# A nanobody against a Flammeovirga DUF4625 protein

An aspartate sits just beyond the end of a largely hydrophobic strand in the target, a DUF4625 domain-containing protein from Flammeovirga. The binder, a nanobody (VHH), was placed against both features. All structures and effects described here are a model's predictions, unverified by experiment.

Target sequence: MKKHLLKNYLFLIIVLFGSVGCQDNDEFQKELVQIYEIETDHIIEEDTTEYLGLNASFSYIDFAYLRVDIKPTDEATQHWNSTFIYDDLTEYEFHGQYSIPKDASGEYEIILYLSDKNGYQTQLSQTFRLEEH

Starting binder sequence: DVQLVESGGGLVQAGGSLGLSCAASGTIFKIFIMGWYRQAPGKQREMVATSFSNGVTFYADSAKGRFTISRDNAKNTVYLQMNSLKPEDTAVYYCNYVMGSQTTPVDEYWGQGTQVTVSS

The predicted pose of the binder on its target:
């Protein structure tokens, strides 16, 4: 448990260039690099595996990467901390699926970071809740 | 597992140049990010330069114009060419790789660090 938290904290060091809290993306072309919406759903597959489904839509000028973070809030029962990186998107709609850890329940946050090769960056987050079983 | 080994550190006079390298060995997944970080005594570790798999690079303001990151994907190796070195560049330099797949979470890997000392 604490090793996972330490790994996730170290990963935050990597994104310092994209995670400076007061980014001035509003200086000019910020409307061209946007995350318009995040929708999550709970998907149950035939083999009892449960997934968090993610649907999101973007705009960008010259795509660099999408980072998706899933992390617990104070109300989560499991420390689900996961990061996914996508460097090959070619469309403005994104669909992801993420395995939900066994017995995870409570409130979690999903955070999307969109980065463009011209240096424009934006983020958007949403909380979601997993029911107890 | 994965091991990262830095080399190329040492003592150099101000205004000089030094090249660092870091090679990965073991079970290698897709390497999304190769990067260089540094830590001076009593300071927090800071990013120096990063290189993404799609060719995008980023530099700290303190490194721009003086340092160049490059990578050799065939050797799973990242390089940092440091020119016009200043005493304030004195630190332990660490390489960092971010590896994973699009279907599994990524994880970070760190080297042991290599000392760079710039004398005035």
């Amino acid at each position: 448990m604490k090793k996972h938290l330490l790994k996730n904290y170290l990963f935050l060091i990597i994104v310092l260039f994209g995670s400076v809290g007061c980014q001035d993306n509003d200086e000019f072309q910020k409307e061209l690099v946007q995350i318009y919406e995040i929708e999550t759903d709970h998907i149950i597959e035939e083999d009892t595996t449960e997934y968090l489904g993610l649907n999101a839509s973007f705009s960008y000028i010259d795509f660099a990467y999408l980072r998706v973070d899933i992390k617990p809030t104070d109300e989560a029962t499991q420390h689900w901390n996961s990061t996914f990186i996508y460097d090959d998107l070619t469309e403005y709609e994104f669909h992801g699926q993420y395995s939900i850890p066994k017995d995870a329940s409570g409130e979690y946050e999903i955070i999307l970071y969109l980065s463009d090769k011209n240096g424009y960056q934006t983020q958007l987050s949403q909380t979601f809740r997993l029911e107890e079983h | 597992d994965v091991q990262l080994v830095e080399s190329g550190g040492g003592l150099v006079q101000a205004g000089g140049s030094l090249g660092l390298s870091c090679a990965a060995s073991g079970t290698i997944f897709k390497i999304f990010i190769m990067g260089w970080y540094r830590q001076a005594p009593g300071k927090q570790r800071e990013m120096v330069a990063t290189s993404f798999s799609n060719g995008v690079t980023f530099y700290a303001d303190s490194a721009k114009g003086r340092f160049t990151i490059s990578r050799d994907n065939a050797k799973n190796t990242v390089y940092l060419q440091m020119n016009s070195l200043k005493p304030e560049d004195t630190a332990v330099y660490y390489c960092n790789y971010v590896m994973g797949s699009q279907t599994t979470p990524v994880d970070e890997y760190w080297g042991q660090g290599t000392q760079v000392t710039v004398s005035s």

Numbering runs sequentially along each chain and follows no antibody scheme. The aspartate is target Asp87, which initially formed a salt bridge with binder Lys30, accepted a hydrogen bond from Ser53 and lay against Phe32. The binder's CDR3 ran along the preceding strand, target Ser82 to Tyr86, while CDR2 met target Ala64, Tyr65 and Lys117. Each variant was compared with the parent, the best design up to that point.

## 1. E108V

Binder Glu108, in CDR3, rested against target Leu10. Swapping it for valine was expected to lower affinity. Val108 made no lasting contact, and the binder shifted. Although valine suits a leucine neighbour chemically, it may have been too short to reach. The starting design remained the parent.

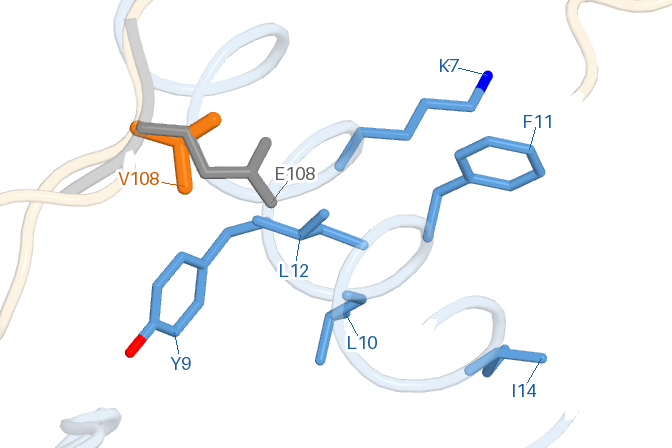
E108V near target Tyr9, Leu10 and Phe11, with the old side chain gray, the new one orange and target residues blue, as in all close-ups. These views use one predicted model apiece and draw its polar contacts as dashes; the text counts only contacts that most of the models share.

## 2. F52L and S53N

In CDR2, binder Phe52 lay against target Phe17 and Tyr65, and Ser53 hydrogen-bonded to Asp87. With both swaps, predicted affinity worsened sharply. No reliable binding arrangement emerged, so new contacts could not be assigned. Losing the aromatic ring or enlarging the hydrogen-bond donor could each have been responsible. The variant was dropped.

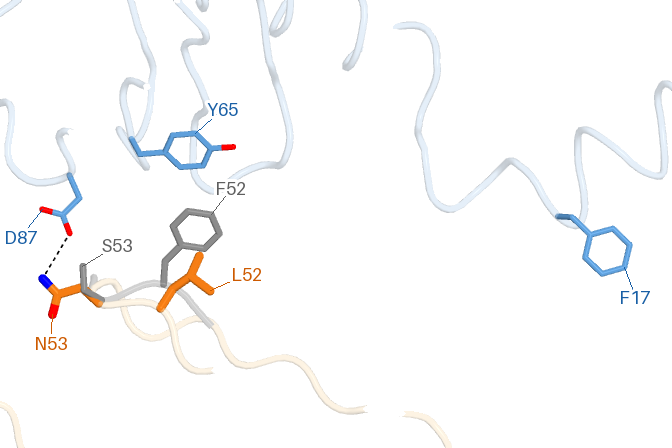
F52L and S53N with target Phe17, Tyr65 and Asp87.

## 3. I33G

Binder Ile33, in CDR1, sat against target Ile85. Carrying glycine instead, the binder was predicted to attach less firmly. Gly33 had no steady partner, and the binder docked differently. Removing the side chain probably cost hydrophobic contact and may have loosened the loop. Ile33 stayed.

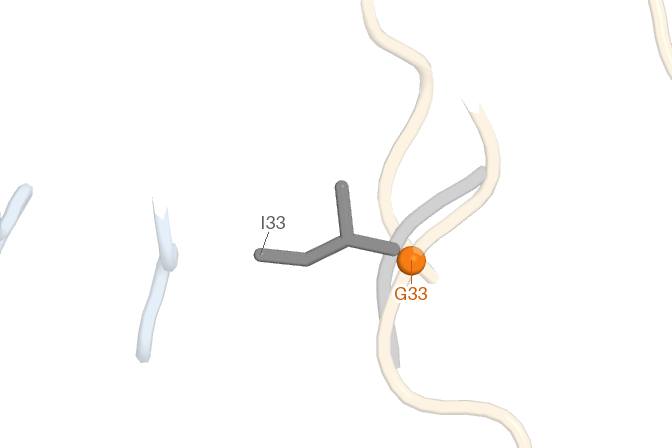
I33G, with the old binder laid onto the new pose and no target residue close enough to draw.

## 4. F52W and Q102R

Binder Phe52 touched target Phe17 and Tyr65, while Gln102, in CDR3, lay on Tyr86 and hydrogen-bonded to Asp88. Together the swaps boosted predicted affinity, and this variant became the parent.

Trp52 met target Leu16 and Tyr65. Arg102 kept the Tyr86 contact and formed a salt bridge with Asp88. The binder shifted, losing the hydrogen bond from its Asn54 to the target Ala64 backbone and the contact of its Val56 with Lys117. The broader ring, the charge pair or both presumably outweighed these losses.

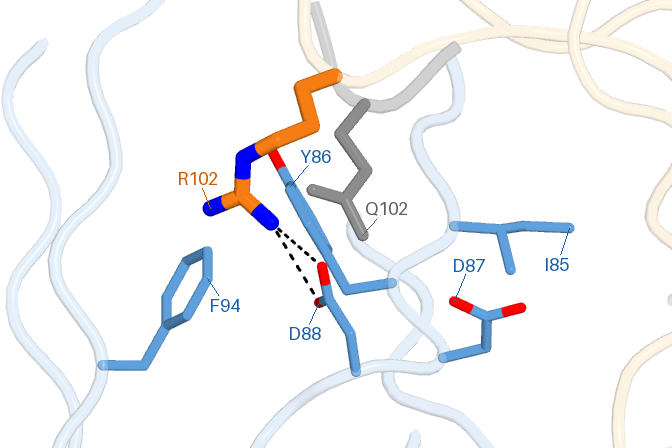
Q102R with target Tyr86, Asp87 and Asp88.

## 5. N54F and R102K

Binder Asn54, in CDR2, now leaned on target Lys117, and Arg102 engaged Tyr86 and Asp88. These swaps weakened modelled affinity, and the parent was retained.

Phe54 touched target Ala64, Tyr65 and Lys117, and binder Val106 gained Phe84. Lys102 stayed on Tyr86 but made no salt bridge. Lysine is shorter than arginine and lacks its flat guanidinium group, which may explain that loss, although the phenylalanine could also have contributed to the decline.

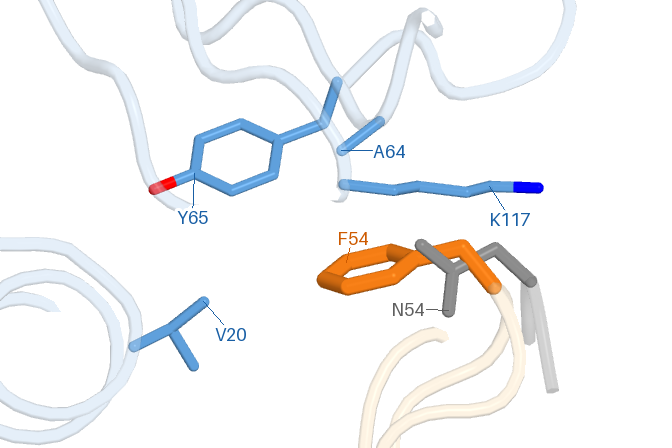
N54F with target Ala64, Tyr65 and Lys117.

## 6. S53D and T104L

Binder Ser53 hydrogen-bonded to target Asp87, and Thr104, in CDR3, only grazed Phe84. The pair was expected to lower affinity greatly and was discarded. The model found no dependable complex. An aspartate facing Asp87 would replace a hydrogen bond with charge repulsion, a likely cause, though Leu104 was never tested alone.

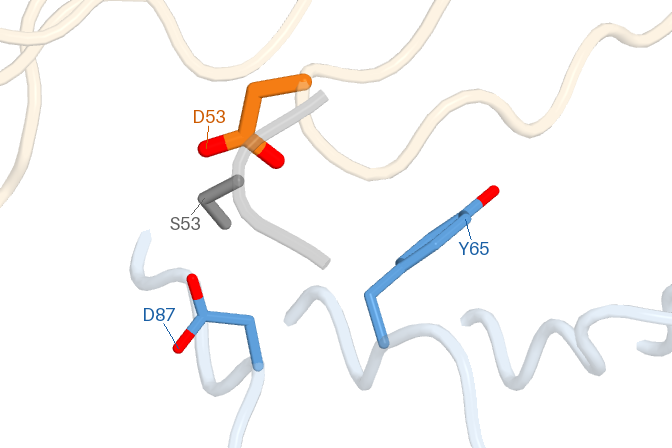
S53D with target Tyr65 and Asp87.

## 7. E108P and Y109D

In this parent, binder Glu108 lay against target Tyr9, and its CDR3 neighbour Tyr109 had no consistent partner. Computed affinity fell steeply with the two swaps, leaving the parent in place. The binder's position became too uncertain to read contacts. Proline may have distorted the end of CDR3, or losing the tyrosine ring to a charged group may have unsettled it.

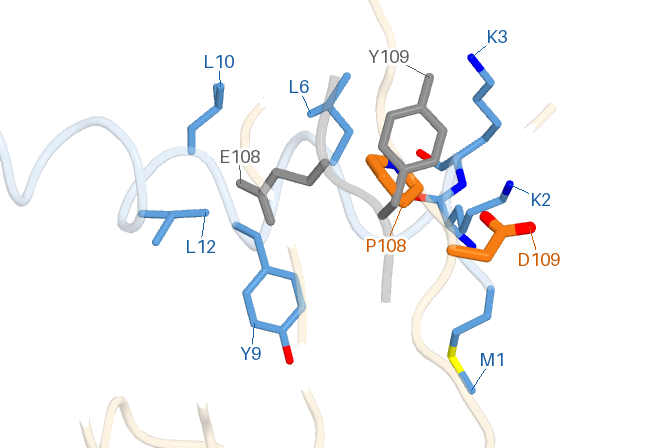
E108P and Y109D laid onto the parent's pose, near target Lys2, Leu6, Tyr9 and Leu10.

## 8. V98L

Binder Val98, at the base of CDR3, contacted target Leu12. With leucine there, the binder was predicted to hold less firmly. It shifted so that Leu98 left Leu12 and merely brushed Ile85, while binder Val106 picked up Phe84. The longer side chain perhaps fitted poorly where compact valine had sat. Val98 was kept.

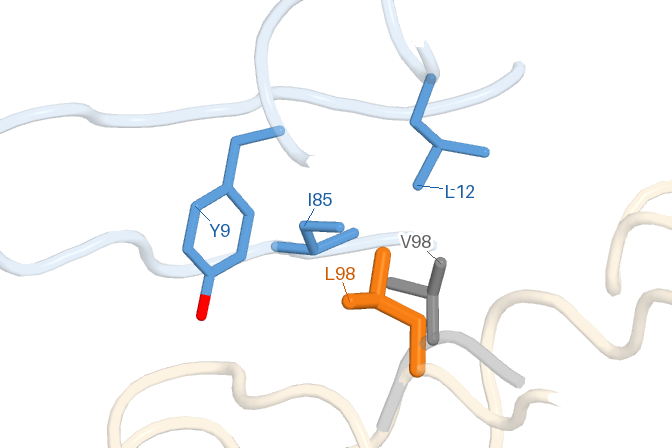
V98L with target Tyr9, Leu12 and Ile85.

## 9. Y109L

Binder Tyr109 made no persistent contact with the target. The Y109L swap left predicted affinity about the same. Leu109 also found no partner, suggesting that this position lay outside the working interface and did not require a ring. The parent kept its tyrosine.

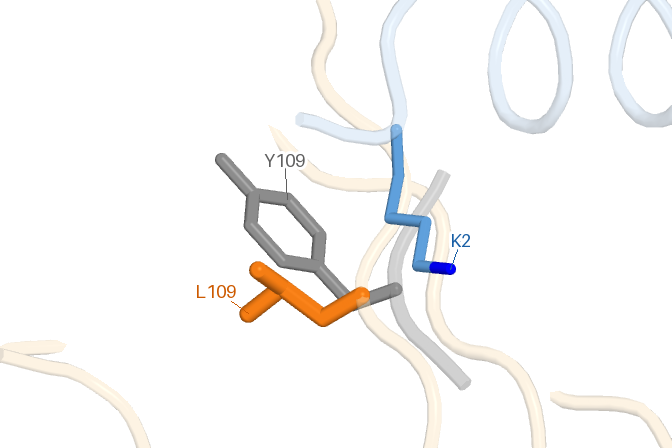
Y109L with target Lys2.

## 10. V106I and E108Q

Binder Val106, in CDR3, made a backbone-to-backbone hydrogen bond with target Thr83 and packed against Thr83 and Ile85. Glu108 touched Tyr9. The swaps weakened predicted affinity and were not adopted.

Ile106 preserved the valine's contacts, but Gln108 lost hold of the target and the binder moved. Glutamine is about as long as glutamate, so charge may matter here as well as reach, perhaps because the target's N-terminus is rich in lysine. However, Glu108 had shown no salt bridge, and a cost from Ile106 could not be excluded.

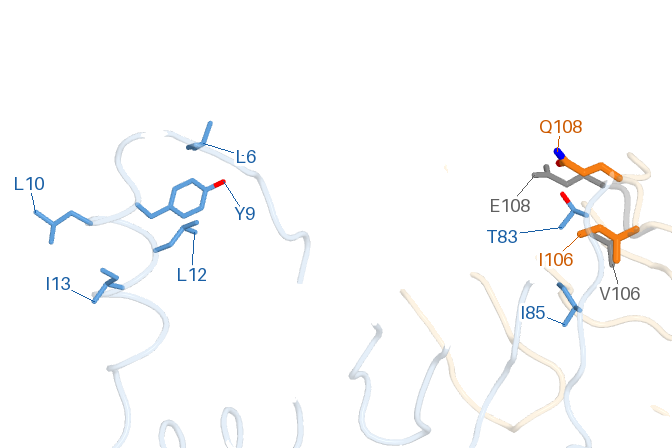
V106I and E108Q with target Tyr9, Thr83 and Ile85.

## 11. N54L and D107E

Binder Asn54 rested on target Lys117, while Asp107, in CDR3, had no stable contact. The two swaps were expected to raise affinity, and the variant became the new parent.

Leu54 nestled among target Phe63, Ala64, Asp87 and Lys117, whereas Glu107 remained unengaged. As the binder shifted, its Trp52 gained Ile85, Val56 regained Lys117, and Arg102 packed against Asp88. Leucine filling a partly nonpolar recess was the more evident explanation, but its effect was not separated from that of Glu107.

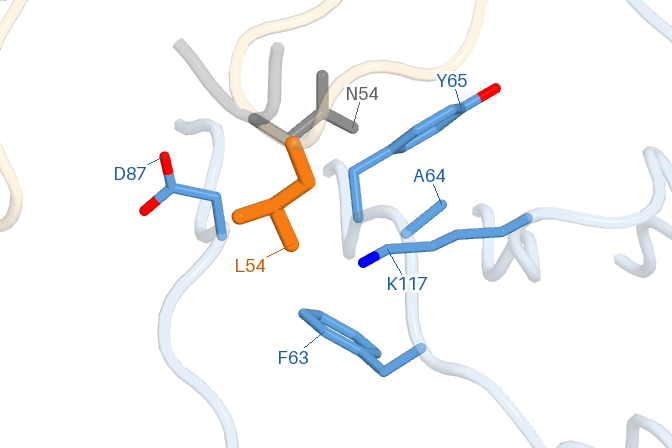
N54L with target Phe63, Ala64, Asp87 and Lys117.

## 12. L54N and R102Q

Binder Leu54 touched target Phe63, Ala64, Asp87 and Lys117, and Arg102 lay on Tyr86 and paired with Asp88. Restoring both starting residues worsened predicted affinity, so the parent stood.

Asn54 hydrogen-bonded to the target Ala64 backbone, and Gln102 kept Tyr86 and hydrogen-bonded to Asp88. The binder moved, bringing its Phe58 onto Tyr65. Neutral hydrogen bonds apparently could not replace the leucine's packing and the salt bridge together.

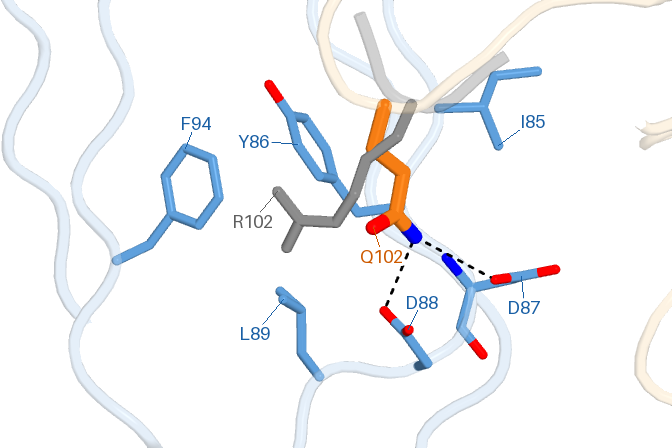
R102Q with target Tyr86, Asp87 and Asp88.

## 13. W52F and L54N

Binder Trp52 spanned target Tyr65 and Ile85, and Leu54 filled the recess by Phe63 and Ala64. Carrying both reversions, the binder was predicted to attach less firmly, and neither was kept.

Phe52 reached only Tyr65, and Asn54 again bonded to the Ala64 backbone. With the accompanying shift, binder Arg102 lost its packing against Asp88. Reduced nonpolar contact from CDR2 was the probable cause, though each swap's share was unknown.

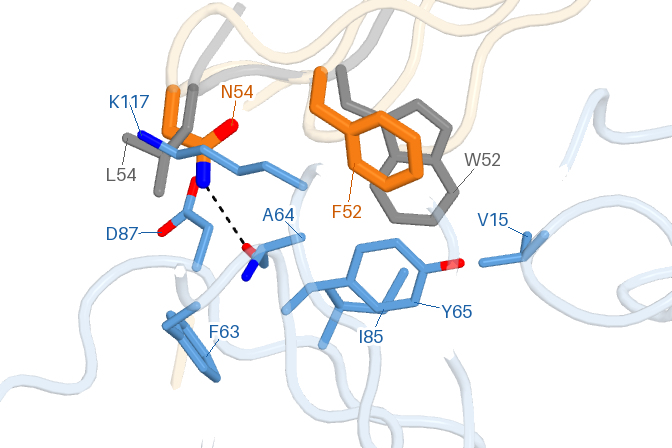
L54N and W52F with target Phe63, Ala64, Tyr65 and Ile85.

## 14. P105A

Binder Pro105, in CDR3, lay against target Ser82 and Phe84. This single swap severely compromised predicted affinity and was rejected. No credible docked arrangement remained. Proline probably both supplied a surface for the phenylalanine ring and held the backbone in shape for the neighbouring Val106 to pair with the target strand.

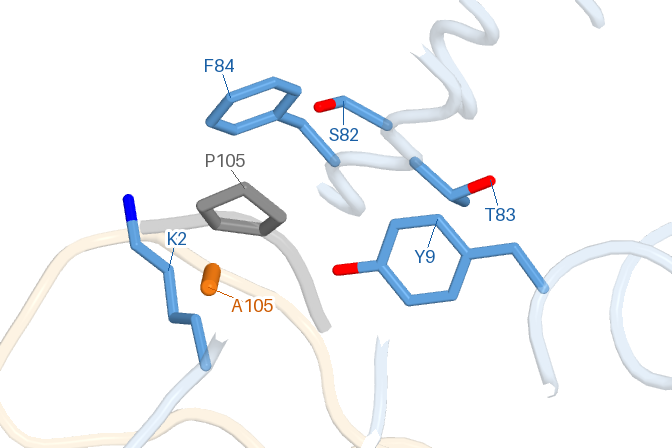
P105A laid onto the parent's pose, with target Ser82, Thr83 and Phe84.

## 15. I33V

Binder Ile33 by now only skimmed target Ile85. Trimming it to valine improved predicted affinity, and the swap was carried forward.

Val33 touched Ile85 just as lightly, so its own contacts did not explain the gain. The binder shifted, however, bringing its Val56 onto target Ala64 and its Phe58 onto Tyr65 and Gly119. Valine may have let CDR2 settle closer while retaining the branched side chain that glycine lacked.

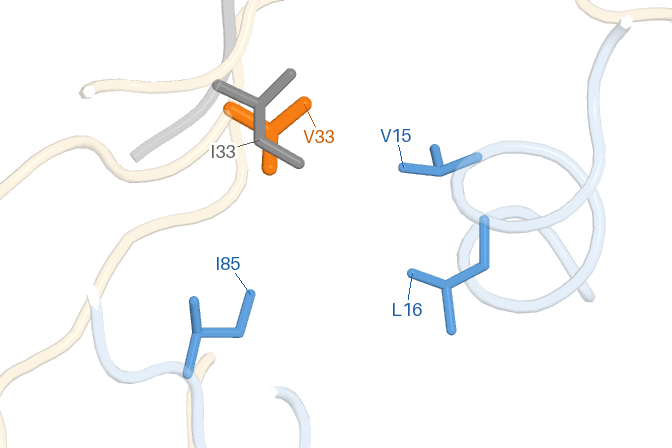
I33V with target Val15, Leu16 and Ile85.

## What the target wants from a binder

The best design carried I33V, F52W, N54L, Q102R and D107E. It was predicted to bind far better than the starting design, with a confidently modelled interface.

Final binder sequence: DVQLVESGGGLVQAGGSLGLSCAASGTIFKIFVMGWYRQAPGKQREMVATSWSLGVTFYADSAKGRFTISRDNAKNTVYLQMNSLKPEDTAVYYCNYVMGSRTTPVEEYWGQGTQVTVSS

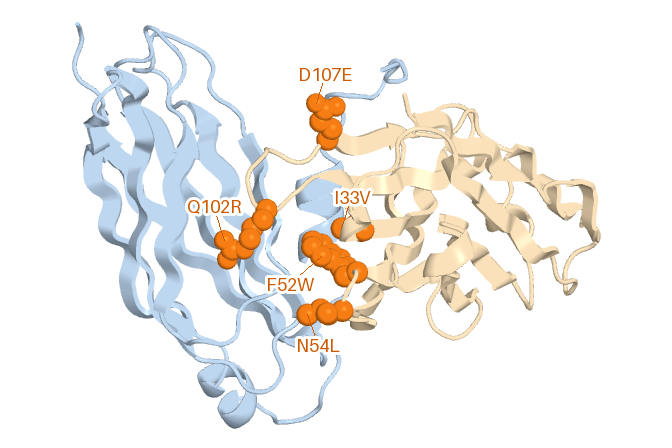
The final complex, with the target pale blue, the binder pale orange and side chains that differ from the start as orange spheres.

The predictions favored a binder anchored along the target strand, with proline at 105 against Ser82 and Phe84 and the backbone of Val106 bonded to Thr83. The acidic loop suited positive charges and a small hydrogen-bond donor: binder Lys30 and Ser53 at target Asp87, and Arg102 at Asp88.

Nonpolar side chains were favored around these anchors. Binder Trp52 covered target Val15, Tyr65 and Ile85, Leu54 sat by Phe63 and Ala64, Val56 and Phe58 joined in on Tyr65, and Phe32 lay on Ile85. Support for positions 52, 54 and 102 came only from paired swaps, and positions 30, 32, 56 and 58 were never varied. Compact valines were preferred at binder positions 33 and 98, and glutamate at 108, which ended against target Phe11.

The predictions argued most directly against alanine at 105, glycine at 33, leucine at 98 and valine at 108. With less certainty, they also discouraged a larger or acidic residue at 53, loss of the ring at 52, and replacement of the arginine at 102, even by lysine.